Mutations in an antibody Fv against a Priestia minor capsid protein

Target, the minor capsid protein or possibly one domain of it: MSIQDFIKFLKSFVSTPLYPNAFPATAPKQSIMVEVGQGLGSRGSISDVTLTLTVRAEQMGKAESISKDVINKLDGLTDEPIGESGQIVLIKSQQLVPSYLGKSDSDNHYYMNNFRVLVND

Starting Fv: VH: QVQLRESGPGLVKPSQTLSLTCTVSGDSNSKISPSWNWIRQRPGRGLEWIGYISRRGYTRYNPSLRSRIAISLETAKNQLSLRLSSVSAADTAIYYCARLVSYLSEEGFYSYFDFWGQGTLVTVSS VL: DIQMTQSPSSLSASVGDRVTITCRASHNVDDILNWYQQKPGKAPKLLIYAADRLQSGVPSRFSGSGSRTDFTLTISSLQPEDFAAYYCQQNLRYPRTFGQGTRLEIK

Computed backbone of the complex, before any changes:
């Protein structure tokens, strides 16, 4: 399961623009950075990964609102397709509310959400 | 407790569309996000998975039946439906709806059908 | 598709007997293998999940073992209510597939 597979999956649930691993210079002010990391879990054919979504916006309330919407849309998902033949077995939010990361030099506000994702590939 | 009940016509003519409803009642568990499945059992044969619909409306179908299947949700009525088009005698079966759950514990990963409806017989006969 | 092959297809046994039913997957299914019991005219009922985990309310005479491709269901001392059909089922890959079933009949 590649980060591109995760981006394609997320686009079906989230309308805010998504970018892998960084916010490119051409990214809109309201955008989401996506990171896929190693999770903690069982061995075998089921992958256990961490999905980190960092939301950026010029207004703190907007960044928070987008972040809360992401949690609501992803938490508890099961049996959802990903990639060509993969399946999201379970997505579990690691947070009840988004984590505020602060404001950048460009006056953007950042919120972070972590998810534990079980993927059957 | 979760309860499932299938309903629909017991007799369908060849080339018509078989249409079934499964009514879901009882508790939900917020830590489990189930998917709803249709499974059939043809006379003298074993169980055959037809397809599922997820809580968010995604469907996946058995490739052997995919071109003829439509599964949908009516969340306001706590119902899911199965439509199977262009039926023949080979589609005579008992049709079940079943809840699939998937769960990760410290000891491993689980995925199974925990609740089944009682089943409804559909006969395809001219 | 992952084919699930059960052996035997049918079996006659007496009350008190030890019964073993096998299930072989054509490809690795990890331990995501379930066993169901079906009595005539009834829906299937979950007995074992994750190859060896007993569902709540299932008598301890039932046990499961195996992993990857080879699995067994064992009934240590057969009771009259155990005469039924038994199905293994894998949930790792699509389509979800069942074994062809084993009928357990009174001798």
């Amino acid at each position: 399961m590649s980060i591109q597979d995760f981006i394609k999956f997320l686009k079906s649930f989230v309308s805010t623009p998504l970018y892998p691993n960084a916010f490119p210079a051409t990214a809109p002010k309201q955008s989401i950075m996506v990171e896929v990391g190693q999770g903690l879990g069982s061995r075998g054919s089921i992958s256990d990964v961490t999905l980190t979504l960092t939301v950026r916006a010029e207004q703190m309330g907007k960044a928070e609102s987008i972040s809360k919407d992401v949690i609501n849309k992803l938490d508890g998902l099961t049996d959802e397709p990903i990639g060509e033949s993969g399946q999201i077995v379970l997505i579990k939010s690691q947070q009840l509310v988004p984590s505020y990361l602060g404001k950048s030099d460009s006056d953007n506000h950042y919120y972070m959400n972590n998810f534990r994702v079980l993927v059957n590939d | 407790q979760v309860q499932l009940r299938e309903s629909g016509p017991g007799l369908v003519k060849p080339s018509q569309t078989l249409s079934l409803t499964c009514t879901v009642s009882g508790d939900s568990n917020s830590k489990i996000s189930p998917s709803w499945n249709w499974i059939r059992q043809r006379p003298g044969r074993g169980l055959e998975w037809i397809g599922y619909i997820s809580r968010r409306g995604y469907t996946r179908y058995n490739p052997s039946l995919r071109s003829r299947i439509a599964i949908s949700l009516e969340t306001a009525k706590n119902q899911l439906s199965l439509r199977l088009s262009s039926v023949s005698a080979a589609d005579t079966a008992i049709y079940y709806c079943a809840r699939l759950v998937s769960y990760l514990s410290e000891e491993g990963f689980y995925s199974y059908f925990d609740f089944w409806g009682q089943g409804t017989l559909v006969t395809v006969s001219s | 598709d992952i084919q699930m092959t059960q052996s035997p297809s049918s079996l006659s046994a007496s009350v008190g007997d030890r019964v073993t039913i096998t299930c072989r997957a054509s490809h690795n299914v990890d331990d995501i293998l379930n066993w169901y019991q079906q009595k005539p005219g009834k829906a299937p009922k979950l007995l074992i999940y994750a190859a060896d985990r007993l569902q709540s309310g299932v008598p301890s005479r039932f046990s499961g073992s195996g992993s990857r491709t080879d699995f067994t269901l064992t009934i240590s001392s057969l009771q009259p209510e155990d005469f039924a059909a038994y199905y293994c089922q894998q949930n790792l890959r699509y389509p979800r597939t069942f074994g062809q079933g084993t009928r357990l009949e009174i001798k």

The site comprised loop residues 43–46 and 75–78, strand residues including D79, E80, V89 and L118, and helical F13 and K73. Initially, the heavy chain (HC) met residues 76–81 through CDR-H1 and CDR-H2 and a hydrophobic patch through CDR-H3, while the light chain (LC) reached S45, I46, D79 and N120.

Binder residues carry HC or LC and are numbered sequentially along each chain; unprefixed residues are the target's. All structures and outcomes were computed, and none was confirmed by experiment.

1. The LC D30→N variant was predicted to bind worse than the starting design. In CDR-L1, the aspartate had lain against G44 and S45, hydrogen-bonding to the side chain and backbone of S45. The variant had no reliable pose. Asparagine is nearly the same shape, so the charged carboxylate may have been what suited this loop.

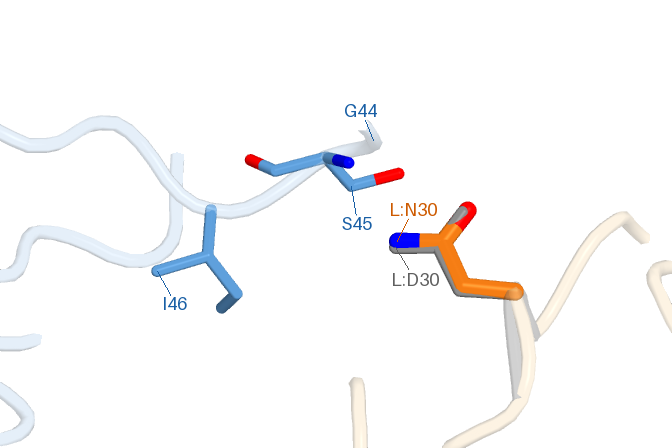
LC D30→N laid onto the earlier pose near G44, S45 and I46, with the old side chain gray, the new one orange and target residues blue. Each close-up shows one of several predicted models, with close polar atoms joined by dashes; the text follows the consensus of the predictions, so the two can differ.

2. Introducing HC R56→Y into CDR-H2 increased the predicted affinity. The arginine had packed against F13, K73 and L77 and hydrogen-bonded to the K73 backbone. The tyrosine rested on N72 in a shifted pose, where HC Y58 reached L77 and HC S33 exchanged G76 and T78 for D75. The gain could have come from the ring or the wider rearrangement. This became the running best.

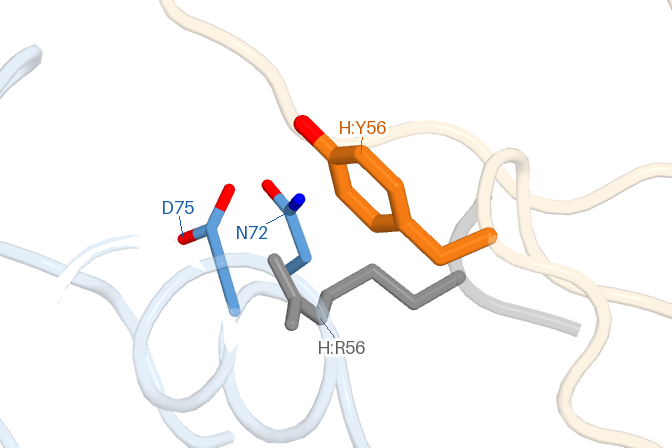
HC R56→Y near N72 and D75, with the old binder laid onto the new pose.

3. For HC Y58→M with LC D30→Y, the model expected binding to fall sharply. In CDR-H2, HC Y58 had touched F13, L77 and E80, hydrogen-bonding to the last, while LC D30 had held S45. Methionine lacks the ring and hydroxyl, and tyrosine replaces a small acid with bulk. No dependable pose emerged, and the loss could not be assigned to either mutation.

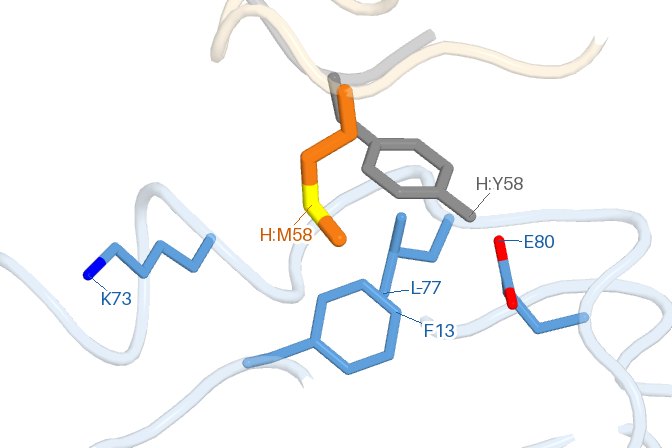
HC Y58→M laid onto the earlier pose, with F13, K73, L77 and E80.

4. Predicted binding after HC E107→F was essentially unchanged. This CDR-H3 glutamate had only grazed R43. The phenylalanine hydrogen-bonded to R43 through its backbone, which requires no aromatic ring, and LC R96 lost a bond to T78. The glutamate stayed.

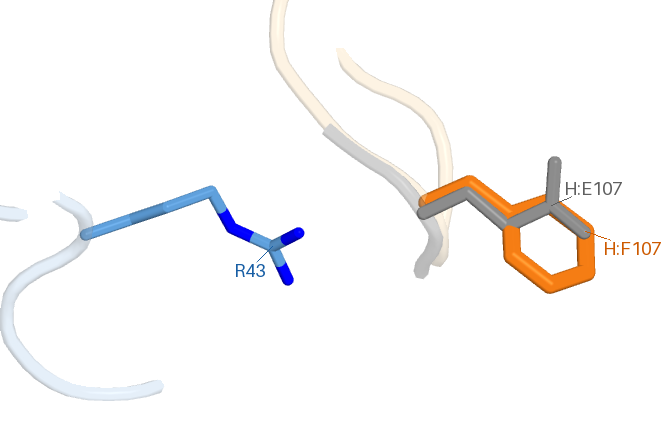
HC E107→F beside R43.

5. The HC F109→R variant bound far worse in the prediction. From CDR-H3, the phenylalanine had sat on the hydrophobic patch of I46, V89, L90 and L118. The arginine variant could not be placed with confidence, plausibly because that surface offers a charged group nothing to replace its water.

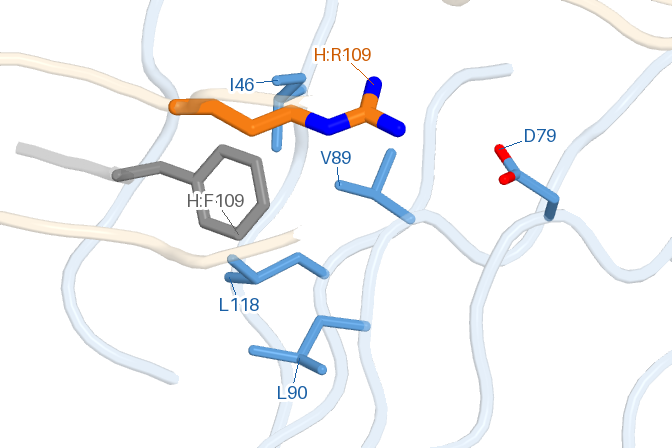
HC F109→R with I46, D79, V89, L90 and L118.

6. The HC S33→F variant probably bound about equally, by the model's estimate. The CDR-H1 serine had hydrogen-bonded to D75 and K92, whereas the ring packed against both and G76. Elsewhere, HC L104 reached R116 and HC R60 lost a salt bridge to E80. Added packing seemed to offset lost polar contacts, and the serine remained.

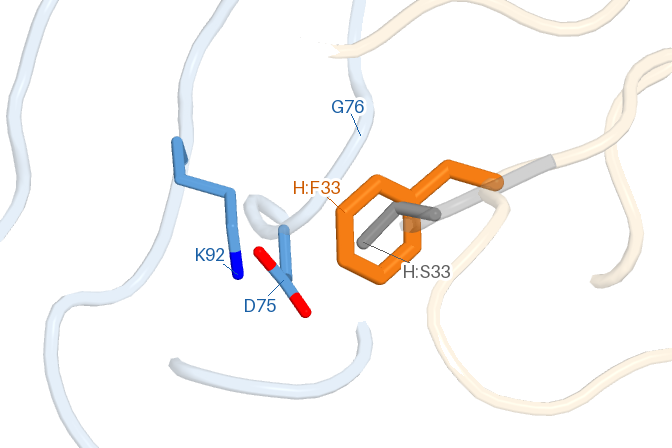
HC S33→F with D75, G76 and K92.

7. Introducing HC Y103→P left the predicted affinity about where it was. The tyrosine, in CDR-H3, had only brushed L90, and proline made no lasting contact, although HC L104 gained packing on R116. The ring apparently contributed little. The running best was unchanged.

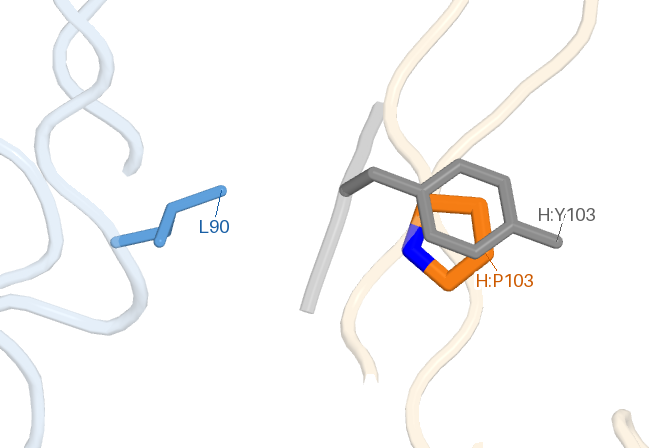
HC Y103→P near L90.

8. For HC G108→D, the model expected binding to rise. Both residues made only marginal contact with R43, but the pose moved. HC S33 formed a backbone-to-backbone bond with G76 and packed on L77, and HC S35 bonded to D79, while HC Y56 left N72. Aspartate may have restrained CDR-H3 or been attracted to R43, though no salt bridge appeared yet. It was carried forward.

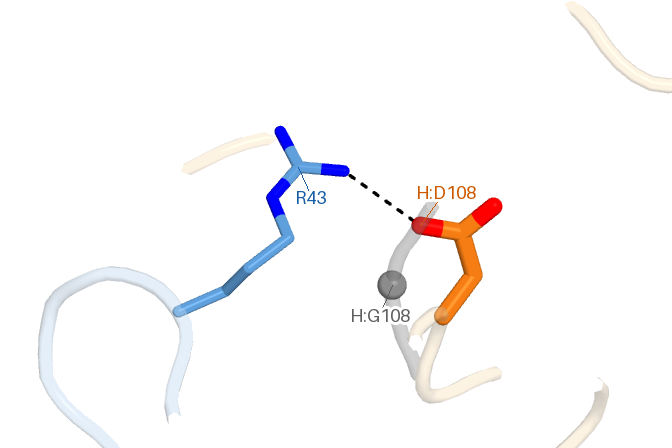
HC G108→D beside R43.

9. Binding after HC S33→A was tentatively predicted to hold. Alanine kept the backbone bond to G76 and the packing on L77, but gave up hydrogen bonds to D75 and T78 and the packing on G76. Together with the phenylalanine result, this suggested that the hydroxyl was dispensable. The mutation was not adopted.

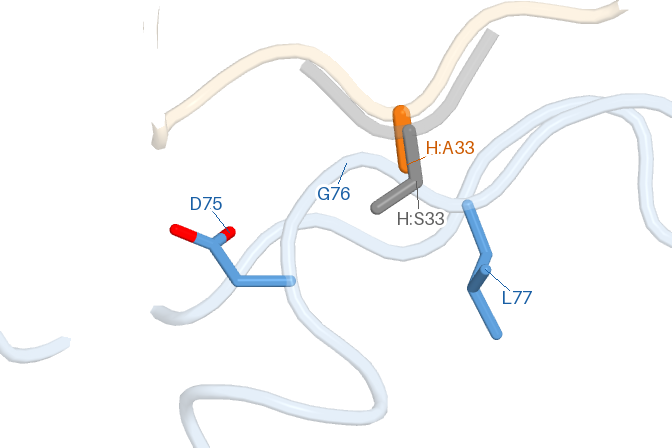
HC S33→A with D75, G76 and L77.

10. The LC L92→R variant was modelled as a weaker binder. The CDR-L3 leucine had packed against S45 and I46, with its backbone bonded to N120. Arginine kept I46 and hydrogen-bonded to S45 but lost N120, and HC S33 and HC S102 also lost hydrogen bonds. A compact nonpolar side chain seemed to seat this edge better.

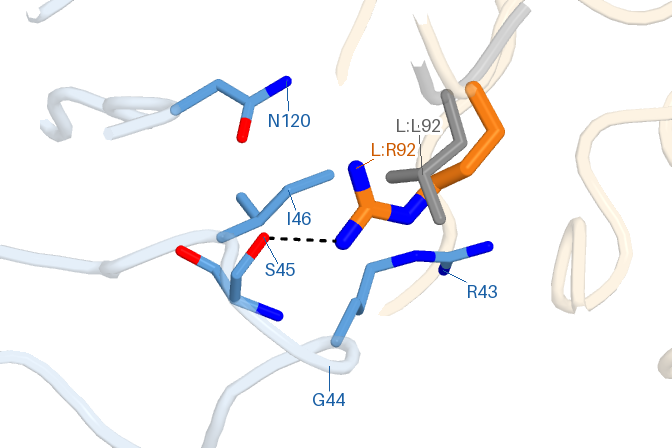
LC L92→R with R43, G44, S45, I46 and N120.

11. Introducing HC R60→K together with HC Y103→R raised the predicted affinity. In CDR-H2, lysine barely reached Q87, to which the arginine had hydrogen-bonded. HC R103 was as peripheral to L90 as the tyrosine, and HC L104 traded a backbone bond to K92 for packing against it. These contacts did not explain the gain, and neither mutation was tested alone. Both entered the running best.

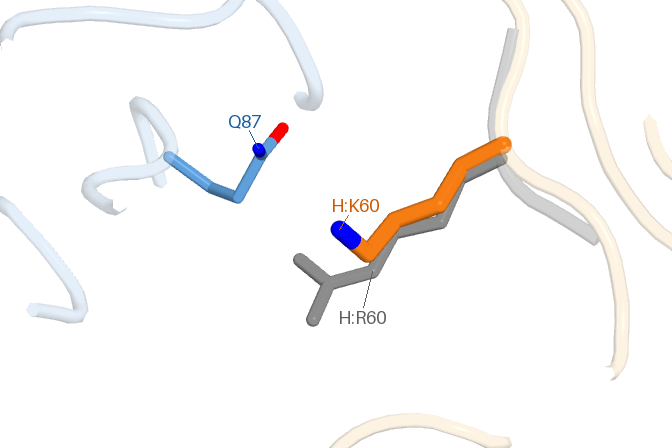
HC R60→K near Q87.

12. For HC Y58→W, the model expected binding to fall. The tyrosine had by now settled against P81. Tryptophan instead packed on F13 and L77 and bonded to the K73 backbone, in a shifted pose that returned HC Y56 to N72 and pulled HC S33 off D75 and G76. The larger ring appeared to gain its contacts at its neighbours' expense.

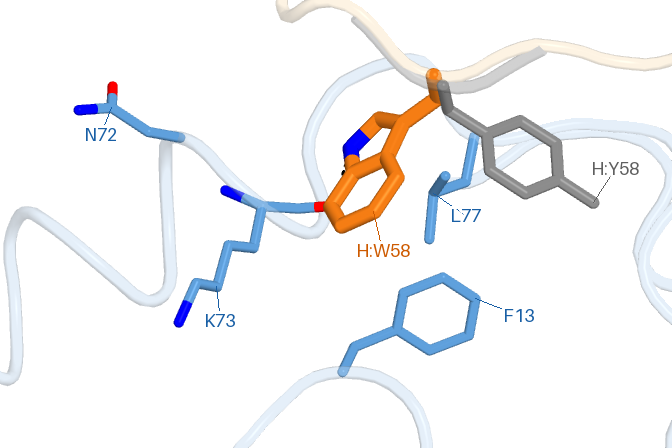
HC Y58→W with F13, N72, K73 and L77, the old binder laid onto the new pose.

13. Predicted binding after the reversion HC Y56→R was reduced. The tyrosine now lay against F13, L77 and E80 and hydrogen-bonded to the K73 backbone. Arginine kept F13 and E80 and bonded to the S12 backbone, but lost L77 and K73, while HC R55 lost bonds to N72 and E80. Tyrosine had been preferred in both directions, perhaps because its ring better suits this partly hydrophobic surface.

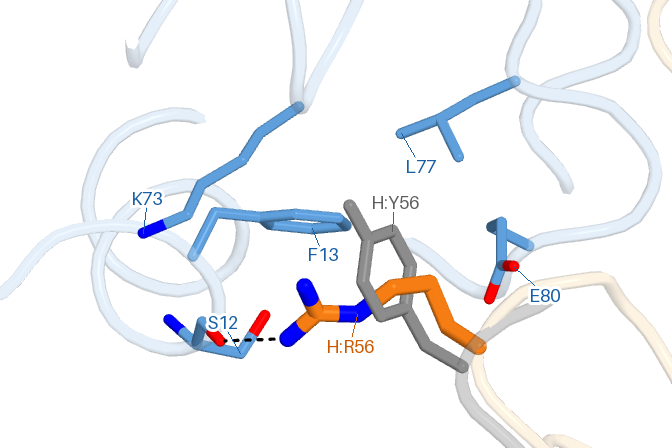
HC Y56→R with S12, F13, K73, L77 and E80.

14. The variant combining HC P34→A and HC E106→G was predicted to bind worse. In CDR-H1, proline and alanine alike scarcely touched T78. In CDR-H3, glycine made a backbone bond to R116, which the glutamate had only skimmed, but HC S33 lost contacts with D75, G76 and L77. Either mutation could have loosened its loop, and their effects were not separated.

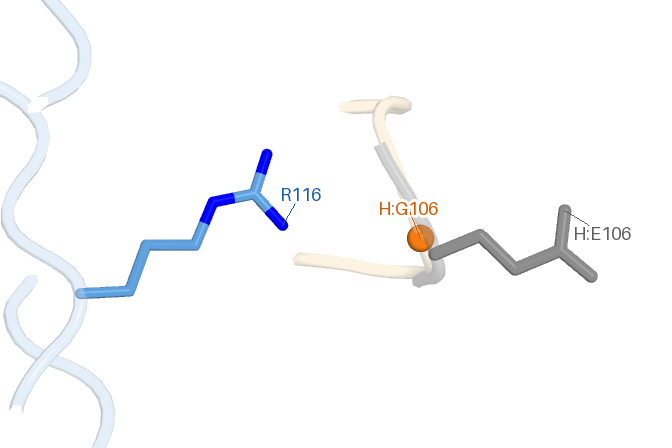
HC E106→G beside R116.

15. The HC R55→H variant probably bound better, according to the model. This CDR-H2 histidine kept the arginine's packing on L77 and backbone bond to E80, but lost its bond to the N72 backbone. HC S33 and HC S54 also shed contacts, so the contacts offered no clear explanation. Removing a positive charge near K73 might have helped. The histidine was kept.

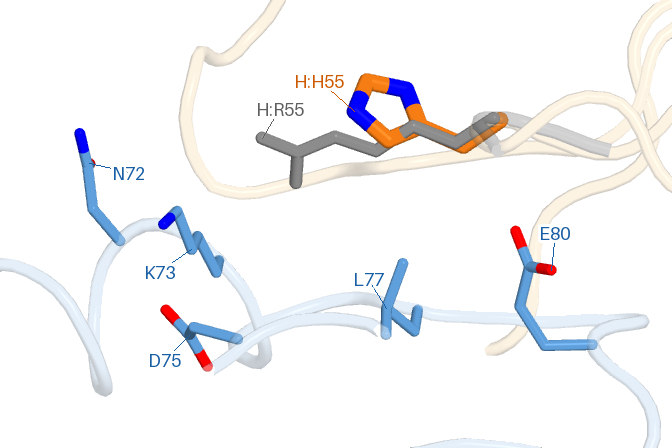
HC R55→H with N72, K73, D75, L77 and E80.

16. Introducing the reversion HC D108→G greatly decreased the predicted affinity. In the running best, the aspartate now formed a salt bridge with R43, which glycine hardly touched. The pose shifted, and HC S33 lost its backbone bonds to G76 and T78 and its packing on L77. This mirrored trial 8, suggesting that the aspartate supported a pose on which distant CDR-H1 contacts also depended.

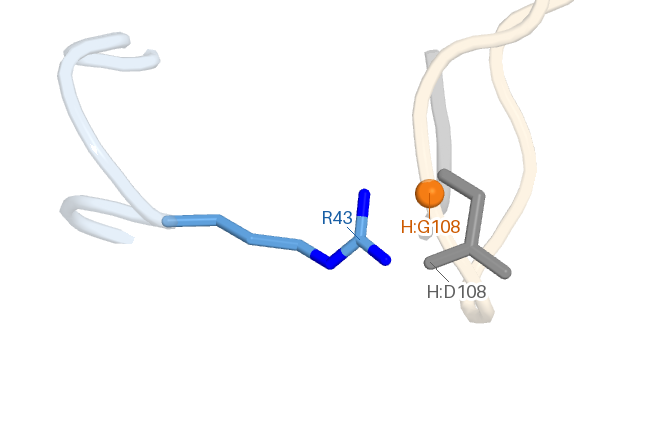
HC D108→G beside R43.

17. For HC I32→T, the model expected binding to hold. Both residues lay at the fringe of the CDR-H1 contact, just grazing G76, so a smaller, more polar side chain presumably had little to disturb. The isoleucine was retained.

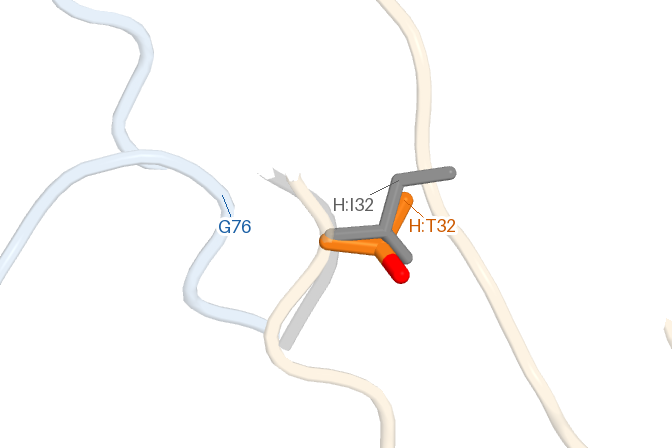
HC I32→T near G76.

The best design overall came from trial 15 and carried HC R55→H, R56→Y, R60→K, Y103→R and G108→D, with the LC unchanged. It had a confidently modelled interface and was predicted to bind far better than the start.

Final Fv: VH: QVQLRESGPGLVKPSQTLSLTCTVSGDSNSKISPSWNWIRQRPGRGLEWIGYISHYGYTKYNPSLRSRIAISLETAKNQLSLRLSSVSAADTAIYYCARLVSRLSEEDFYSYFDFWGQGTLVTVSS VL: DIQMTQSPSSLSASVGDRVTITCRASHNVDDILNWYQQKPGKAPKLLIYAADRLQSGVPSRFSGSGSRTDFTLTISSLQPEDFAAYYCQQNLRYPRTFGQGTRLEIK

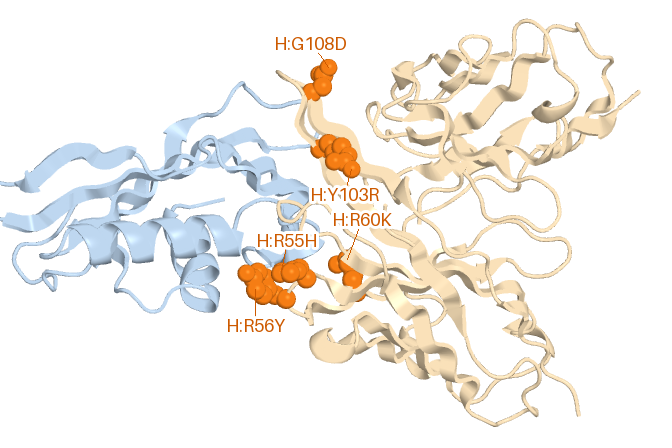
The final complex, with the target pale blue, the binder pale orange and side chains that differ from the start as orange spheres.

Against this target, the predictions favored a hydrophobic ring at HC 109 on I46, V89 and L118, with leucine at LC 92 alongside. They favored aspartate at HC 108, opposite R43, and at LC 30, against S45. In CDR-H2, they preferred histidine at HC 55 on L77, tyrosine at HC 56 on F13, L77 and E80, and tyrosine at HC 58 beside P81. HC 33 met the G76–T78 loop largely through its backbone and tolerated different side chains. D79 was held by HC S35, HC Y52, LC Y94 and a salt bridge from LC R96, although these were never mutated.

The predictions argued against arginine at HC 56, HC 109 or LC 92, tryptophan at HC 58, asparagine at LC 30 and glycine at HC 108. The peripheral positions HC 32, 103 and 107 accepted the single mutations tried, with little predicted effect.